# A nanobody at the surface of a clostridial thioredoxin

The nanobody covered a patch of thioredoxin from Clostridia that included the tryptophan and tyrosine around its active-site cysteines, an acidic loop leading into a helix, and a neighboring loop with exposed backbone.

Target sequence: MIAMNSETFNQHVSAGERDVLVEFWAPWCVYCRRIAPALERVAEQYEGALAIGTVNIDEEPLLAAREQIEVIPTLILYRNGKALGSIVAPESKARIEEFIRQTRGA

Starting nanobody: EVQLQASGGGLVQPGGSLRLSCAASGIVSRIVLQSWYRQAPGKQREVVATINRDGKTKYQDSVEGRFTISRDMAKNTVYLQMNSLKPEDTAVYFCNAFDGASPSTSYWGQGTQVTVSS

Backbone model:
Amino acid sequence: MIAMNSETFNQHVSAGERDVLVEFWAPWCVYCRRIAPALERVAEQYEGALAIGTVNIDEEPLLAAREQIEVIPTLILYRNGKALGSIVAPESKARIEEFIRQTRGA
Amino acid sequence: EVQLQASGGGLVQPGGSLRLSCAASGIVSRIVLQSWYRQAPGKQREVVATINRDGKTKYQDSVEGRFTISRDMAKNTVYLQMNSLKPEDTAVYFCNAFDGASPSTSYWGQGTQVTVSS
Repeated sequence: MIAMNSETFNQHVSAGERDVLVEFWAPWCVYCRRIAPALERVAEQYEGALAIGTVNIDEEPLLAAREQIEVIPTLILYRNGKALGSIVAPESKARIEEFIRQTRGA
Repeated sequence: EVQLQASGGGLVQPGGSLRLSCAASGIVSRIVLQSWYRQAPGKQREVVATINRDGKTKYQDSVEGRFTISRDMAKNTVYLQMNSLKPEDTAVYFCNAFDGASPSTSYWGQGTQVTVSS
């Protein structure tokens, strides 16, 4: 997984060649920390097929604001610089996988 | 739950100054990230300035050096000092705050109009 700042977000999301899943989180968000192992396993499963990054909104608040983040954790799937869909506070690896499949196949 | 009250907007000439205030009430001890946004007519709402729990600030490029976000913890109030105002700063200004709940949710204040006109 890629810890993103504004530059690496632009590289992978705006200029990137493949779909990108981005989690918006913060260190003070307990739920975000609890879901982190599930997201790590998703990243291993999709290695090579889907880029997966994280944005710490405490360190990147302008980026989070531009992406209209109002709840964390929020995961957004991007294609060609555009958000295809988002999910708020997924509870499990299975919910994240379902979100990815439904959003990429829509 | 958090309630935000923004105030201090008005009409000012180019080059002038205004200070916006955003007073927070409710469960304010959980506020962790606070922001000012603005929305000009026909445009999308955009972030202007942010301040995190540690007091670290960040600014949109177009306002850096002219605007200053600050916080008075005793009054639970965030300010936006706007200097060297330009007509393009004309917008409705909104304050926003994230609480530290889990999942964490943000809250919006009512907008306050700023008009910069010669």

Nothing was measured at the bench; all structures and outcomes were computed predictions. Numbering runs sequentially along each chain and follows no antibody scheme. Every substitution was in the binder, and each mutant was compared with its parent, the best design up to that point.

## CDR3 across the active-site face

F98T replaced a CDR3 phenylalanine that lay against target W28, I57, I69, E70 and V71. The mutant's predicted engagement with the target faded sharply. Threonine only grazed target W28, and binder L33 lost contact with target I57. A small polar side chain probably could not fill this largely hydrophobic site, and the starting design remained the parent.

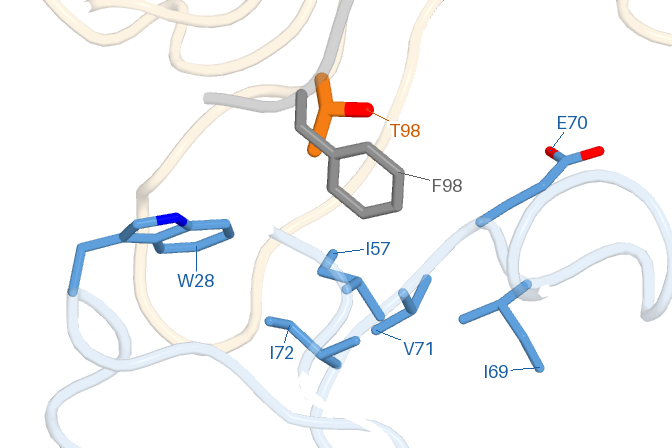
F98T is shown among target W28, I57, I69, E70 and V71, with the old side chain gray, the new one orange and target residues blue. The close-ups each come from a single predicted structure, whose polar contacts are dashed; the text follows the consensus of the predictions, so the two can differ.

R53W/D99Y/P103F/S106Y introduced aromatic rings into CDR2 and CDR3. Binder R53 had rested on target W28 and D99 had brushed it, while P103 touched target Y31 and A89, and S106 hydrogen-bonded to target E70. For this mutant, modelled affinity declined steeply. It could not be placed reliably on the target, so no contacts explained the loss.

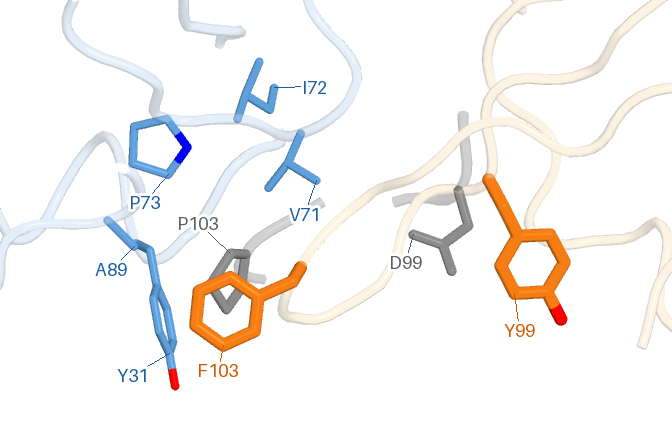
P103F and D99Y are shown with target Y31, V71, I72 and A89.

S106H changed only the serine that touched target E70 and bonded to its backbone through both main chain and side chain. The substitution weakened predicted affinity. Histidine still touched target E70 but traded those bonds for one to the backbone of target I69. Losing the main-chain pairing, which resembled that between beta strands, may have loosened this end of CDR3.

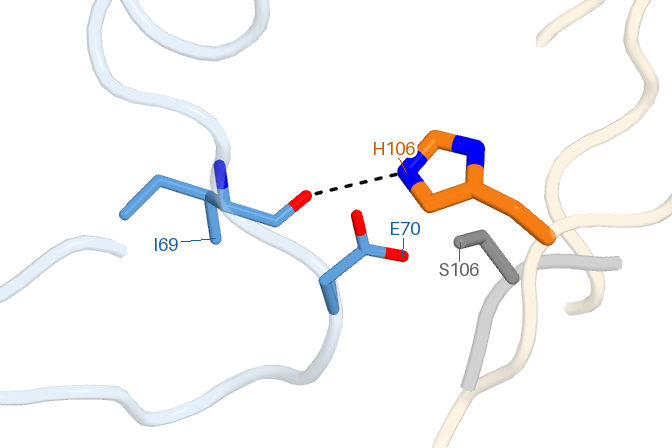
S106H is shown beside target I69 and E70.

N52Y/Y59S/D99Y/S106G altered the same serine along with binder N52, Y59 and D99, which had lightly touched target D58, L62 and W28, respectively. Computed engagement fell greatly, and no dependable binding geometry emerged. Glycine can make a loop floppier, but its effect could not be separated from the others.

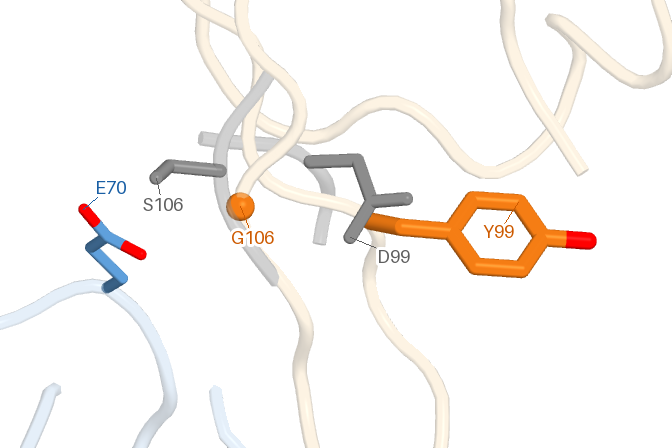
S106G and D99Y are shown with target E70.

P103I replaced the proline lying against target Y31 and A89. Predicted affinity improved greatly, and this mutant became the parent. Isoleucine kept both partners, while binder S102 gained a main-chain hydrogen bond with target Y31 and binder N52 a hydrogen bond to target D58. Proline restricts backbone angles, so isoleucine may have let the loop settle while preserving a hydrophobic contact.

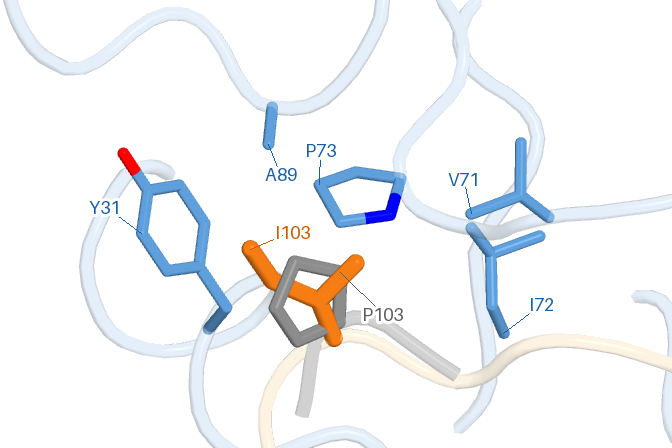
P103I is shown with target Y31, V71, I72 and A89.

## The hydrophobic contacts and the adjoining backbone

L33M/I103Y changed that isoleucine, which touched target Y31 and A89, and a CDR1 leucine resting on target I57 and P61. The pair severely weakened modelled affinity. Methionine kept the leucine's partners, but tyrosine left its site for target V71, and binder N52 lost its hold on target D58. The ring may have been too bulky, although neither substitution was tested alone.

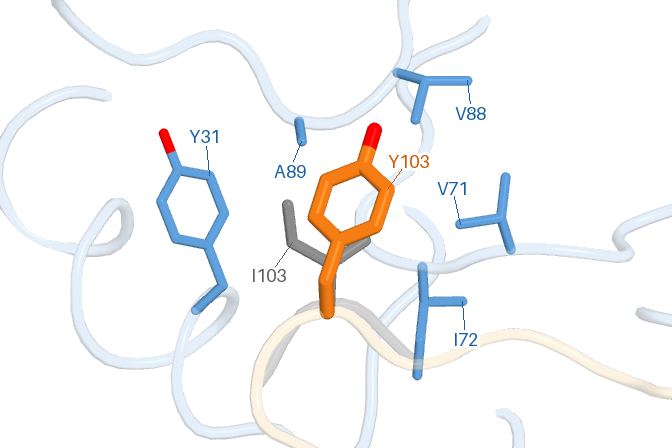
I103Y is shown with target Y31, V71, V88 and A89.

F98L removed the ring that, in this parent, contacted target W28, I57, E70 and V71. Engagement was predicted to fade markedly. Leucine reached only target W28, and binder L33 again lost target I57. As with threonine, the likely problem was an underfilled site: being hydrophobic seemed insufficient without the breadth of a ring.

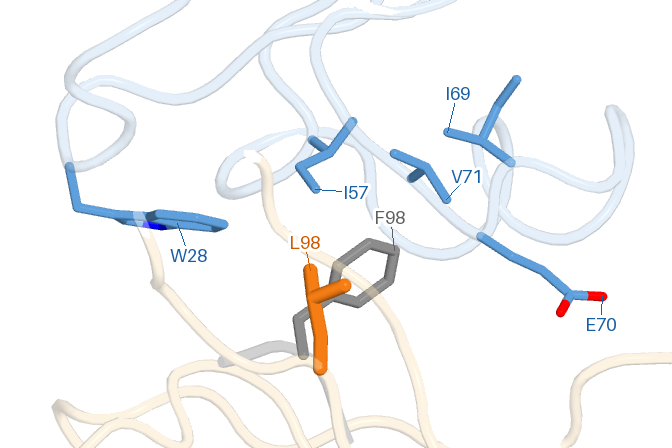
F98L is shown among target W28, I57, I69, E70 and V71.

F98L/T105Q combined that substitution with a change to a threonine that skimmed target E70 and V71. For this mutant, computed affinity also declined sharply. Leucine again contacted only target W28, and glutamine merely brushed target E70, apparently offering nothing to replace the ring.

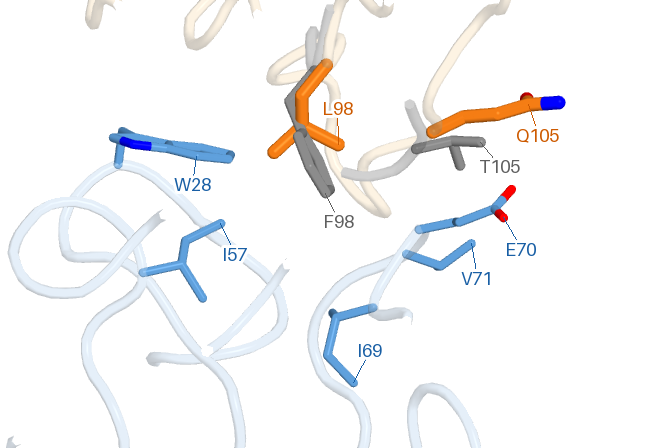
F98L and T105Q are shown with target W28, I57, E70 and V71.

F98A/G100Q/S102L/I103M replaced the same ring, a glycine grazing target W28, a serine bonded to target Y31, and the isoleucine on target Y31 and A89. Together they greatly weakened predicted affinity. The binder's placement became uncertain, leaving no contacts to interpret. Removing the ring was a plausible contributor, given the single substitutions at binder position 98.

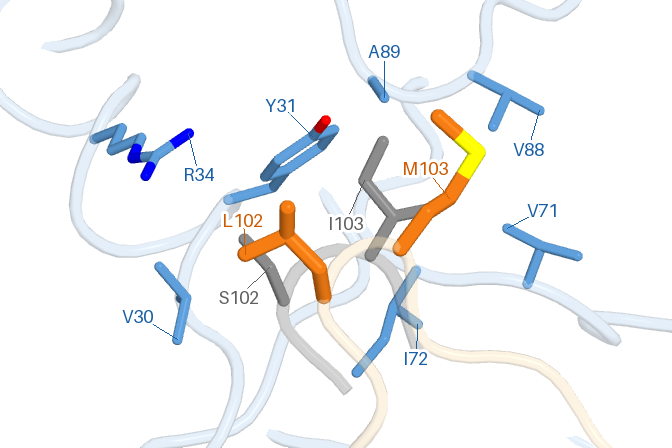
I103M and S102L are shown with target V30, Y31, R34 and A89.

S104R/S106L enlarged two serines. Binder S104 had nestled against target W28 and I72, pairing with the latter's backbone, and binder S106 had paired with target E70. Modelled engagement dropped steeply. Arginine found no stable partner, leucine touched target E70 without the hydrogen bonds, and binder W108 lost that glutamate altogether. The larger side chains probably kept CDR3 from lying close to the target backbone.

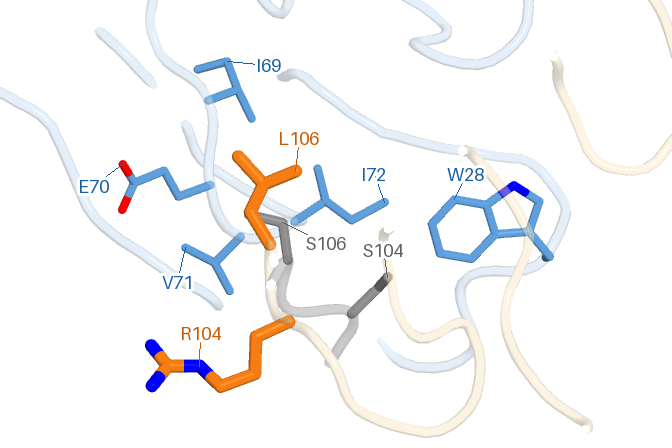
S104R and S106L are shown with target W28, E70, V71 and I72.

## The active-site helix

V32R/S102D changed a CDR1 valine on target W28 and the serine hydrogen-bonded to the backbone of target Y31. Predicted affinity improved, and both substitutions joined P103I in the new parent. Arginine kept the contact with target W28, although binder R53 lost its own. Aspartate preserved the serine's bonds, lay against target V30 and Y31, and formed a salt bridge with target R34. That charge pairing was a plausible source of the gain, but the two substitutions were not separated.

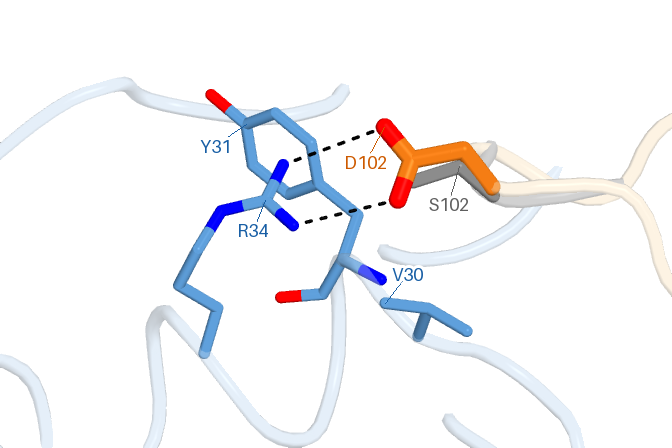
S102D is shown beside target V30, Y31 and R34.

D102N/I103F neutralized the aspartate paired with target R34 and replaced the isoleucine on target Y31 and A89. This combination weakened expected affinity. Phenylalanine retained both partners, whereas asparagine kept only the main-chain bond with target Y31. The missing salt bridge offered a likely explanation, though the larger ring may also have contributed.

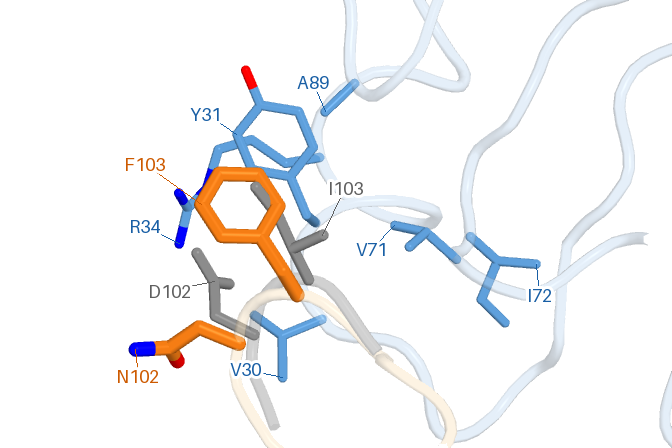
I103F and D102N are shown with target V30, Y31, R34 and A89.

## Around target W28 and its neighboring loops

F98W/S104A enlarged the ring touching target W28, I57, I69, E70 and V71, and trimmed the serine against target W28 and I72. Predicted engagement remained about steady, so the parent was kept. Tryptophan additionally reached target I72 and alanine preserved the serine's contacts, suggesting that the hydroxyl was dispensable. Binder S106 lost its side-chain bond and packing with target E70, perhaps offsetting any gain.

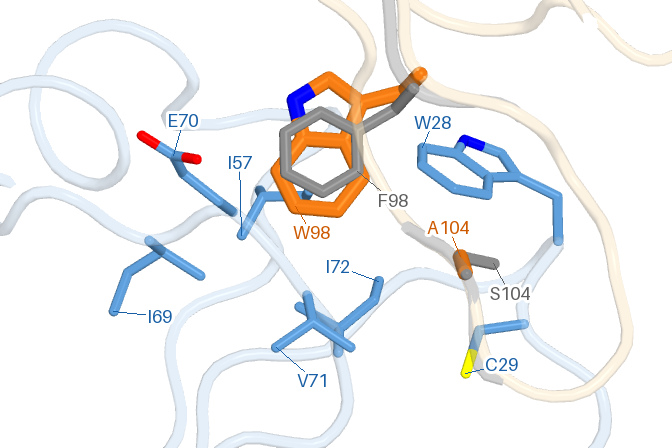
F98W and S104A are shown with target W28, I57, E70, V71 and I72.

R32I/L33F/A101D/S104D altered CDR1 and CDR3. Binder R32 had touched target W28, and L33 target I57 and P61; binder A101 had skimmed target W28 through V30, and S104 sat against target W28 and I72. For this mutant, modelled affinity declined greatly. Binder I32 stayed on target W28, but F33 lost target I57 and D101 made no lasting contact. Binder D104 kept its backbone bond while pressing against target W28, C29 and I72. A charge in such nonpolar surroundings was probably costly, though it could not be blamed alone.

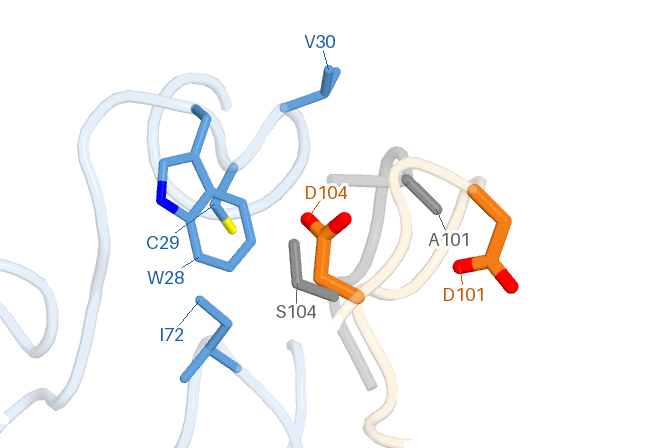
S104D and A101D are shown with target W28, C29, V30 and I72.

Y59S/T105L changed a tyrosine that grazed target L62 and a threonine that grazed target E70 and V71. The pair left predicted affinity essentially as it was and was not carried forward. Serine still brushed target L62, leucine settled on target V71, and binder D102 gained a main-chain bond with target V30. Both substituted positions may have been too peripheral to matter much.

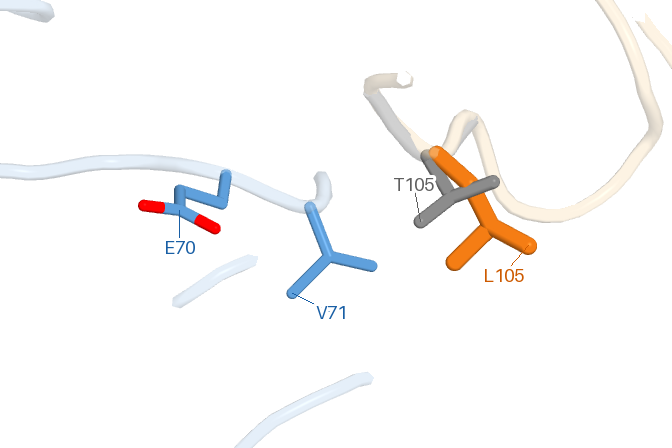
T105L is shown beside target E70 and V71.

L33I/F98W/D99L/S104A repeated the earlier pair around target W28, and also replaced the leucine on target I57 and P61 and an aspartate that only brushed target W28. Computed engagement intensified, making this mutant the parent. Binder I33 added target W28 to its partners, W98 again reached target I72, and L99 remained marginal. Binder A101 gained main-chain bonds with target W28 and V30, and binder K58 a salt bridge with target E60, although binder N52 released target D58. Since F98W/S104A had been neutral, L33I, D99L or both apparently made the difference, perhaps by reseating the loops in concert with that pair.

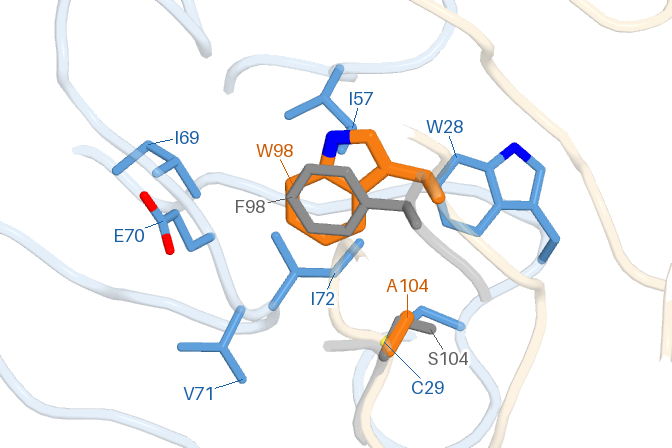
F98W and S104A are shown among target W28, C29, I57, I69 and I72.

D102E lengthened the acid that paired with target R34 and bonded to the backbone of target V30 and Y31. Predicted affinity held roughly steady, and the parent stayed. Glutamate kept the salt bridge and main-chain bonds, while its side chain left target Y31 for V30. Charge seemed to matter more here than exact length.

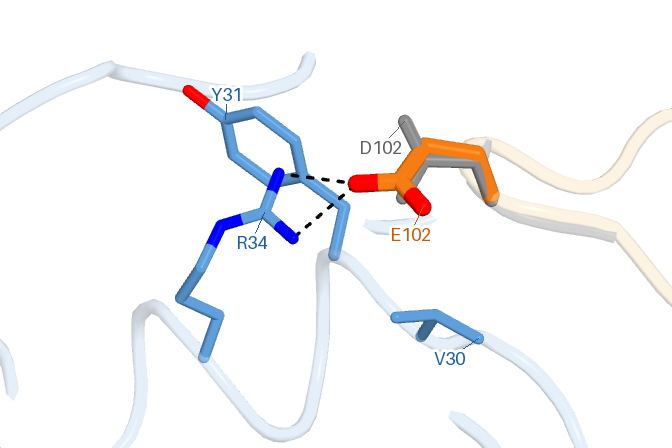
D102E is shown beside target V30, Y31 and R34.

## The interface as a whole

The best design carried V32R/L33I/F98W/D99L/S102D/P103I/S104A. It was predicted to bind far better than the starting nanobody, and its interface was modelled with confidence.

Final sequence: EVQLQASGGGLVQPGGSLRLSCAASGIVSRIRIQSWYRQAPGKQREVVATINRDGKTKYQDSVEGRFTISRDMAKNTVYLQMNSLKPEDTAVYFCNAWLGADIATSYWGQGTQVTVSS

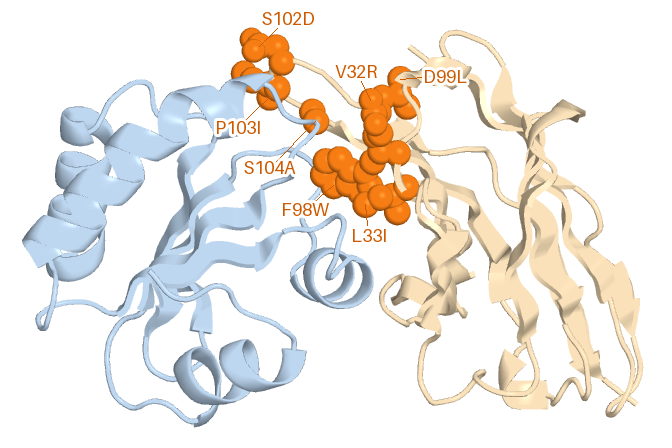
The final complex is shown with the target pale blue, the binder pale orange and the side chains that differ from the start as orange spheres.

The predictions favored a binder built around a large aromatic side chain at position 98, either phenylalanine or tryptophan, spanning target W28, I57 and the loop around V71. Isoleucine at binder position 103, against target Y31 and A89, gave the only gain traceable to a single substitution. With less direct evidence, they favored an acid at binder position 102 facing target R34. Small residues suited the backbone pairing: serine or alanine at binder position 104 opposite target I72, and serine at 106 opposite target E70.

Outside CDR3, the favored designs kept leucine or isoleucine at binder position 33, against target I57 and P61. Binder Y37, V47, T50 and K58 covered the helix bearing target P61, L62 and A65, and binder W108 met target E70, but none of these was varied.

The predictions disfavored smaller, nonaromatic residues at binder position 98 and histidine at 106. Judging only from combined substitutions, they also argued against rings at 103, charges at 104, and other replacements at 106 that might disturb the close fit between CDR3 and the target backbone.